A binder for this site on an HTH cro/C1-type domain-containing protein has to reconcile two kinds of chemistry. A small, largely helical patch of nonpolar side chains lies among arginines, acids and amides, and covering the patch means displacing water from polar groups that then need new partners.

The target sequence is: MANRTIILKDAEIFKNIITKEGFSYRQLAKEADCSQTQISLIANGERNPSPELAVNICRVLNRQFDDIFFIKSDFKRNQK

The starting binder is a nanobody (VHH): EVQLVESGGGLVQAGGSLRLSCVASGIILSGNINAWYRQPPGNERDWVATILLDITTYADSVKGRFTVSRDNAKNTLYLQMNSLEPEDTATYYCWDFRNKIWGQGTLVTVSS

In silico complex, binder last:
Amino acid sequence: MANRTIILKDAEIFKNIITKEGFSYRQLAKEADCSQTQISLIANGERNPSPELAVNICRVLNRQFDDIFFIKSDFKRNQK
Amino acid sequence: EVQLVESGGGLVQAGGSLRLSCVASGIILSGNINAWYRQPPGNERDWVATILLDITTYADSVKGRFTVSRDNAKNTLYLQMNSLEPEDTATYYCWDFRNKIWGQGTLVTVSS
């Protein structure tokens, strides 16, 4: 099956949205049902969120998915 | 015109089931995030369930009892509510994250 990778579009925009909506990383993590460490790693580009976490982050920040993330579909590579 | 209309609420005894519908007109629900929220009497609006494509997420209080789904051909969002409890009593609203609009709400009352 094709794998879906959820990619943060822009780390600085993400951090600005968090601040604009009045969240700390701790508060965002609580509302999105994840750890503060996961939020920090995502914001720094060190971790891609699961699909469910990405949707929950968008919900909590009151943004549509394409404001924050995009989906990269990976197909298995074939040799020529 | 853009509109979301919830229906399917009513009075039900604890342990019962209801299916809520949210019909959209003037917009297309598919392609972004839709959600159900509920407002218990005298309380703030709380998140219930979210759907994007085949991805669904739920508040802890409803996991395993509620199922969100979407019928793209009918442009309709559903919430199947099973094993209802008095604490589920609320006005239920649908929300579209692209257009940022609420429906009018449908009241669910769960009697003990």

Numbering is sequential along each chain and follows no antibody scheme. All structures and binding outcomes here come from computation, and none has been measured. Each step makes one substitution in the running best, initially the starting nanobody.

The first step changes Phe97 to Tyr in CDR3, where the phenyl ring rests against the target's Arg59 and Asn62. The predicted verdict is an impaired binder. Tyrosine touches the same two residues, so the contacts do not explain the loss, although the hydroxyl may be costly to desolvate.

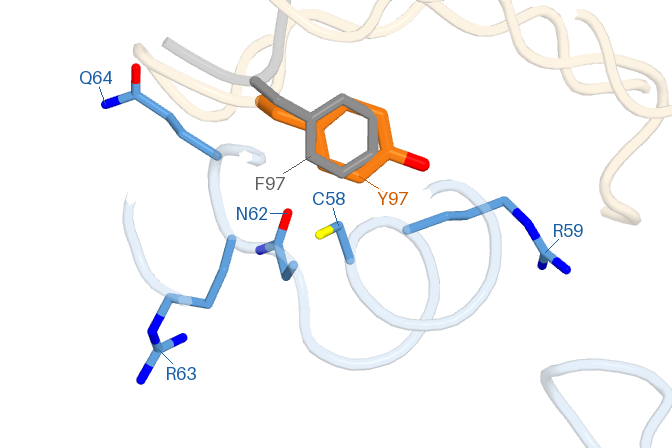
Phe97 to Tyr, with the old side chain in gray, the new one in orange and target residues, including Arg59 and Asn62, in blue. Throughout, dashed lines are the polar contacts of just the one model drawn; some don't hold up in repeat predictions, and the text doesn't count them.

Asn34 to Leu alters a CDR1 residue that has no stable contact with the target. Predicted binding improves, and the substitution is carried forward. Leucine makes no lasting contact either, but the binder's Gly31 gains a backbone hydrogen bond to target Gln64, and its Phe97 now reaches target Arg63. The effect is presumably indirect, perhaps through how the loops settle.

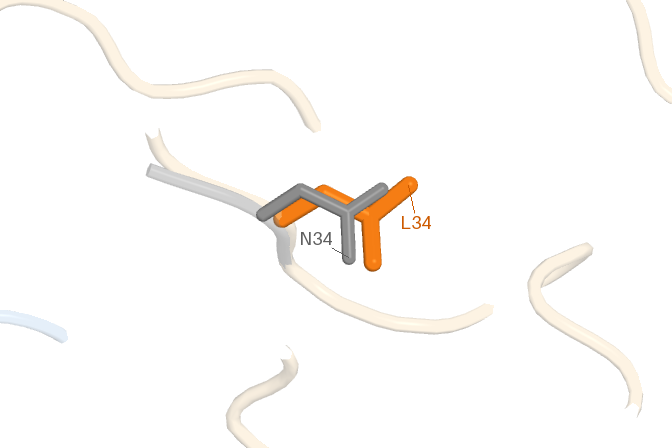
Asn34 to Leu, with no target residue near enough to draw.

In CDR2, Ile55 to Phe replaces a side chain lying against the target's Pro51, Glu52 and Val55. For modelled binding, the change is very harmful. The variant cannot be placed on the target with confidence, which suggests that a rigid aromatic ring does not fit where isoleucine does.

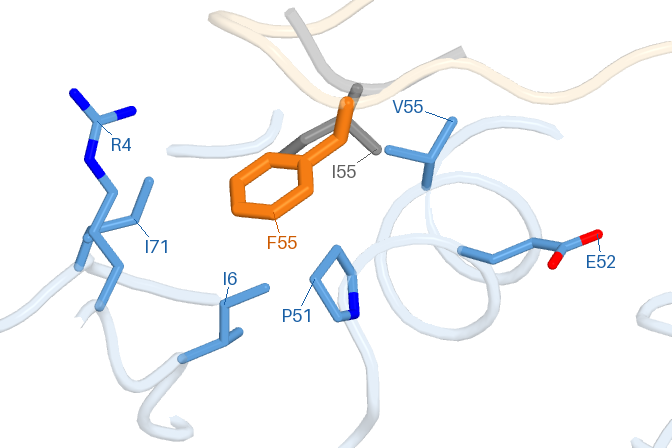
Ile55 to Phe, among target residues that include Pro51, Glu52 and Val55.

Thr57, also in CDR2, touches target Glu52 and Asn56 and hydrogen-bonds to the latter. Thr57 to Asn is expected to weaken binding. The amide stays against Glu52 and bonds to its backbone but gives up Asn56, which a short hydroxyl side chain may be better placed to engage.

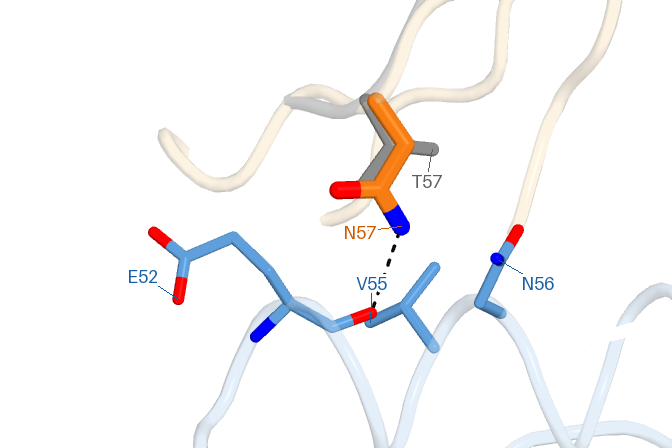
Thr57 to Asn, beside target Glu52, Val55 and Asn56.

Leu52 to Val shortens the CDR2 residue that covers the target's Val55 and Phe65. Bearing this substitution, the nanobody is predicted to bind far less strongly. No reliable binding geometry emerges. Valine is also nonpolar, but it probably lacks the reach to span both residues.

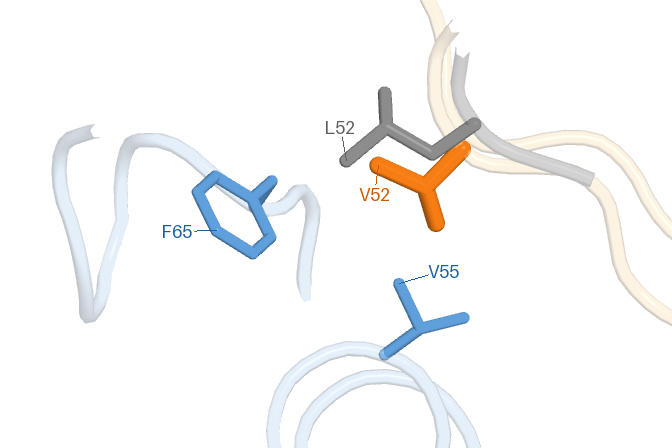
Leu52 to Val, laid onto the earlier design's pose, with target Val55 and Phe65.

Arg98 to Gly removes a CDR3 side chain that leans on target Gln64 and forms a salt bridge with target Asp66. The variant is likely, by computation, to bind less avidly than the running best. Glycine only grazes Gln64, and the binder's Gly31 and Ile33 lose their hold on that residue. The arginine thus seems to steady the neighbouring contacts as well as pairing its charge.

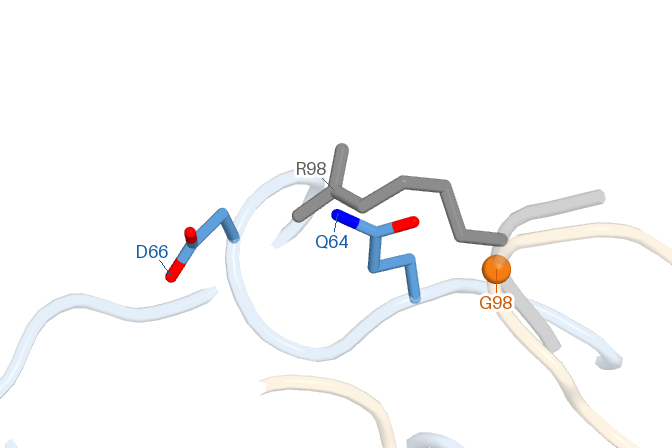
Arg98 to Gly, with target Gln64 and Asp66.

Arg98 to Thr puts a short, branched side chain in place of the same partner of target Gln64 and Asp66. The computed verdict is a severely impaired binder, for which no dependable complex is found. Neither glycine nor threonine can form the salt bridge, a plausible shared cause, but the contacts leave open why threonine costs so much.

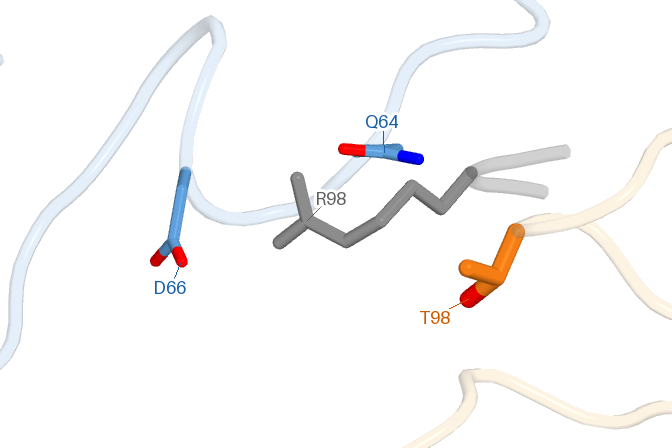
Arg98 to Thr, with target Gln64 and Asp66.

Asn32 to Tyr enlarges a CDR1 residue that only brushes target Gln64. Here modelled binding worsens. The ring does settle against Gln64, but the binder loses the bond from Gly31 to that residue and the contact of Phe97 with target Arg63. The added bulk may disturb more than it contributes.

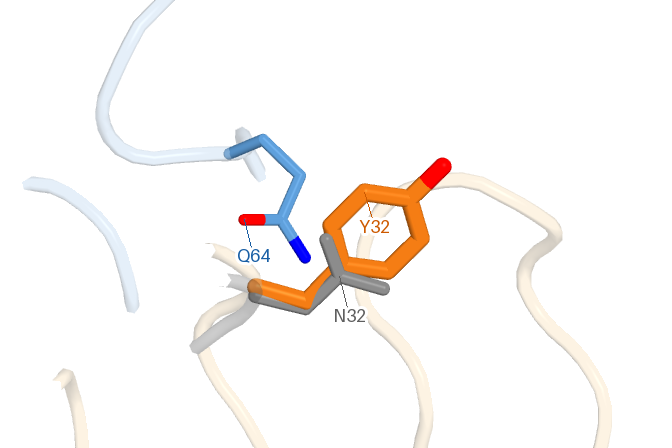
Asn32 to Tyr, next to target Gln64.

The next step is Ile33 to Met in CDR1. The isoleucine contacts the target's Cys58, Gln64 and Phe65, and its backbone hydrogen-bonds to Gln64. For predicted binding, the substitution is highly beneficial, and it joins Leu34 in the running best. Methionine keeps the backbone bond and the contacts with Cys58 and Phe65, while trading its packing against Gln64 for target Val55 and Arg59. The binder's Phe97 now meets Gln64. A longer, unbranched and flexible side chain probably follows the nonpolar helix surface more closely than isoleucine can.

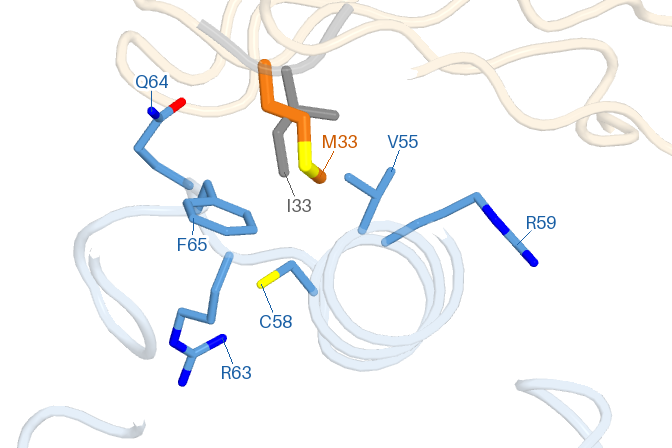
Ile33 to Met, with target residues including Val55, Cys58, Arg59 and Phe65.

Thr50 to Val exchanges a hydroxyl for a methyl group in CDR2, at a position touching target Val55. It is expected to leave binding essentially as it is, and Thr50 stays. Valine retains that contact and adds target Arg59, so the shape the two side chains share may matter more than their polarity.

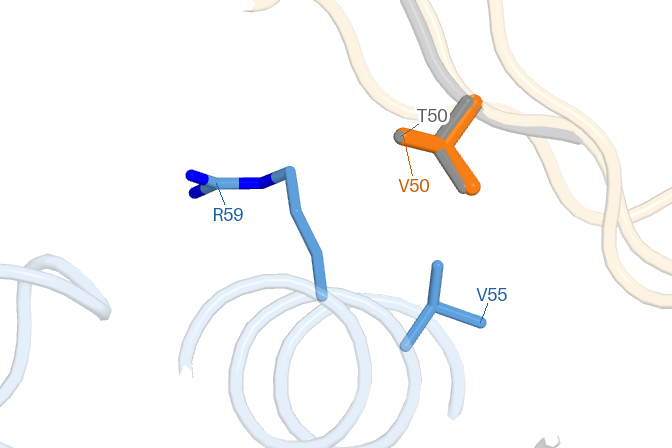
Thr50 to Val, with target Val55 and Arg59.

Gly31 to Ser adds a side chain where the CDR1 backbone bonds to target Gln64. With serine, the nanobody binds with about the same computed strength, and the change is not kept. The bond persists, as is reasonable for an interaction made by the main chain.

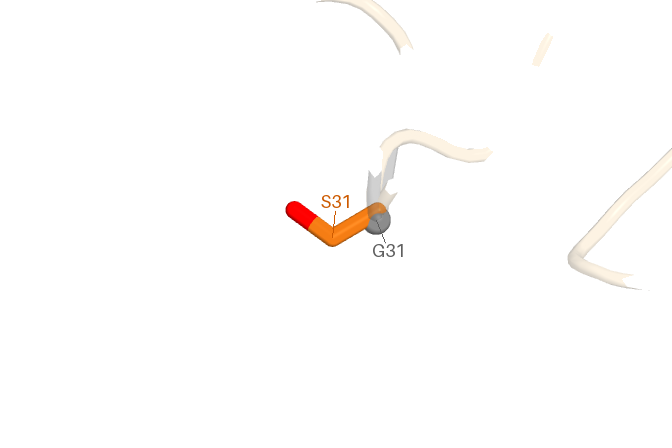
Gly31 to Ser, with no target residue close enough to be shown.

Lys100 in CDR3 hydrogen-bonds to the backbone of target Asn62 and lies near the positive charge of target Arg63. The Lys100 to Arg variant is predicted to bind about as well as the running best, which keeps its lysine. Arginine reproduces both the bond and the proximity of like charges, apparently leaving the balance unchanged.

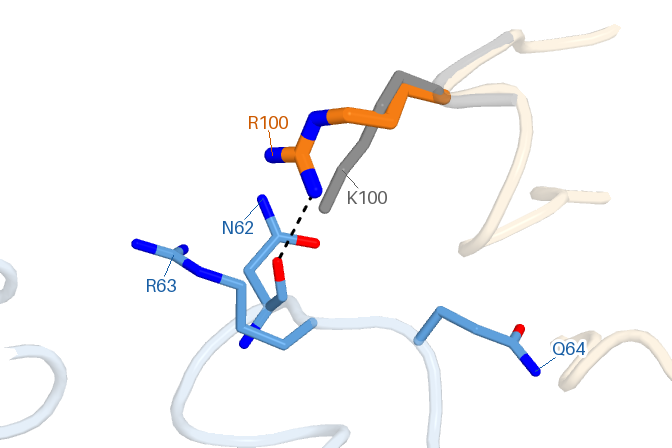
Lys100 to Arg, with target Asn62, Arg63 and Gln64.

Phe97 to Val removes a ring that by now spans the target's Arg59, Asn62, Arg63 and Gln64. The modelled verdict is a much poorer binder. Valine reaches only Gln64, the binder's Gly31 and Met33 lose their backbone bonds to it, and Met33 parts from target Val55. Binder Asp60 also comes near the like-charged target Asp33. Without the ring, the whole nanobody appears to sit differently.

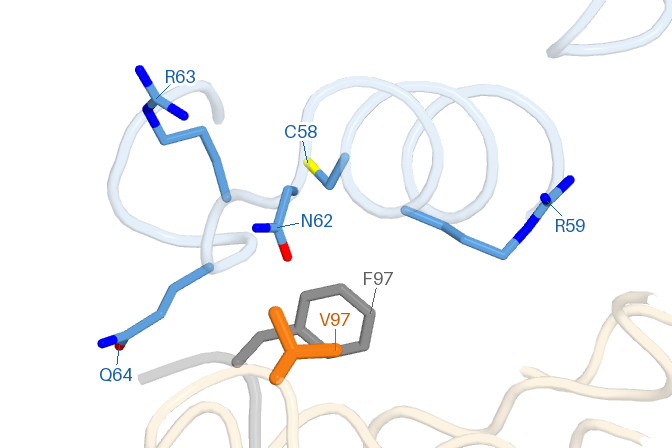
Phe97 to Val, with target Cys58, Arg59, Asn62, Arg63 and Gln64.

Leu52 to Glu brings a charge to the CDR2 position resting on target Val55 and Phe65. Predicted binding worsens sharply, and the placement of the nanobody becomes uncertain. Burying a carboxylate against nonpolar groups is generally expensive. Taken with the valine result, this suggests that the position needs both length and hydrophobicity.

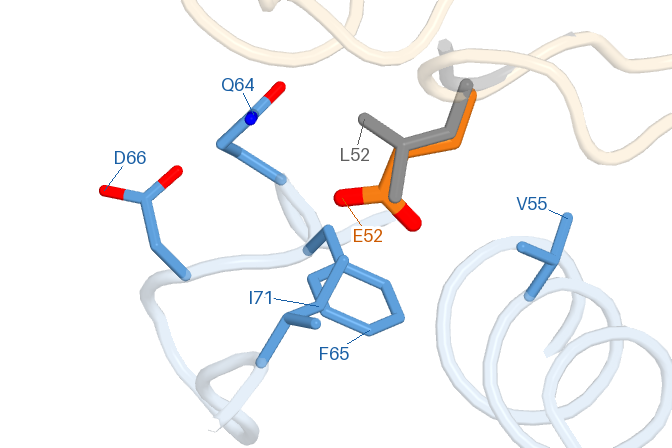
Leu52 to Glu, laid onto the earlier design's pose, with target residues including Val55, Phe65 and Asp66.

Phe97 to Leu offers a larger aliphatic group than valine in place of the ring lying across target Arg59, Asn62, Arg63 and Gln64. For computed binding, this is very damaging. Leucine holds only Arg63 and Gln64, both CDR1 backbone bonds to Gln64 disappear, and binder Asp60 again approaches target Asp33. The three replacements together point to a need for a flat aromatic face without a polar tip.

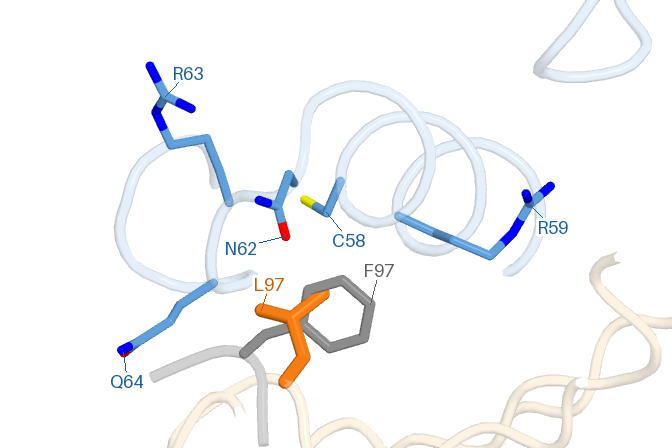
Phe97 to Leu, with target Cys58, Arg59, Asn62, Arg63 and Gln64.

Thr57 to Ser takes a methyl group from the CDR2 residue that touches target Glu52 and bonds to target Asn56. Binding is expected to remain much the same, and threonine is retained. Serine hydrogen-bonds to both residues, although the binder's Ile55 loses touch with Glu52. Unlike asparagine, it preserves the hydroxyl and the bond to Asn56, which are probably what this position contributes.

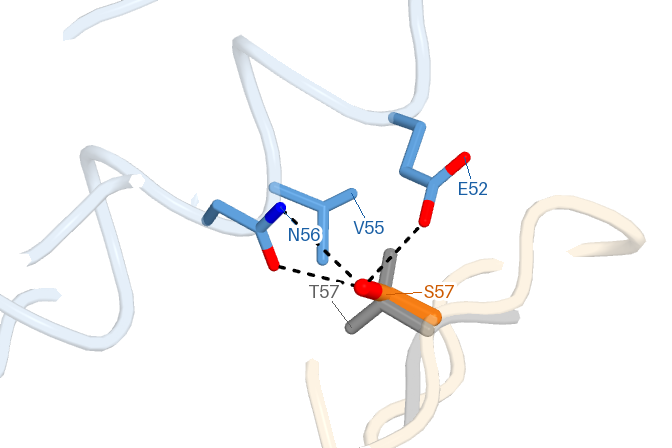
Thr57 to Ser, beside target Glu52, Val55 and Asn56.

The best design overall carries Asn34 to Leu and Ile33 to Met. Its interface is modelled with confidence, and it is predicted to bind far better than the starting nanobody.

Its sequence is: EVQLVESGGGLVQAGGSLRLSCVASGIILSGNMLAWYRQPPGNERDWVATILLDITTYADSVKGRFTVSRDNAKNTLYLQMNSLEPEDTATYYCWDFRNKIWGQGTLVTVSS

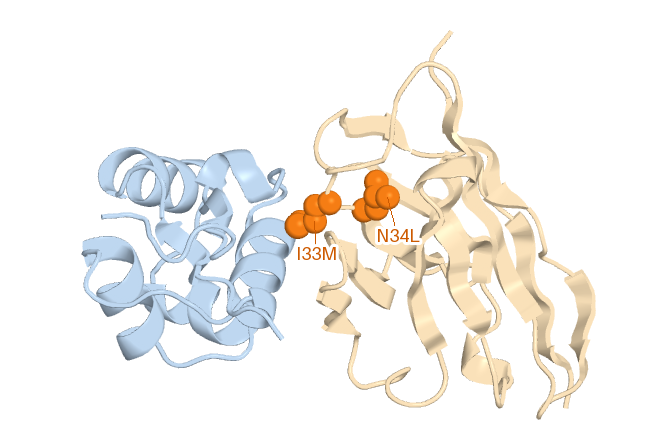
The final complex, with the target in pale blue, the binder in pale orange and the side chains that differ from the start as orange spheres.

The predictions favour a binder that covers the target's Val55, Cys58 and Phe65 with closely fitting nonpolar side chains: a flexible methionine at binder position 33, leucine at 52 and isoleucine at 55. Leucine at 34 appears to help from outside the interface. At the polar rim, they favour phenylalanine at 97, arginine at 98 facing target Asp66, and a small hydroxyl residue at 57 facing target Asn56, with the CDR1 backbone bonded to target Gln64. The binder's Trp47, Asp54 and Trp95 also engage the target, at Arg59, Arg4 and Asn62 respectively, but their importance is untested.

Conservative changes at binder positions 31, 50 and 100 make little predicted difference. The changes to avoid are a shorter or acidic residue at 52, an aromatic ring at 32 or 55, an amide at 57, loss of the arginine at 98, and removal or hydroxylation of the ring at 97.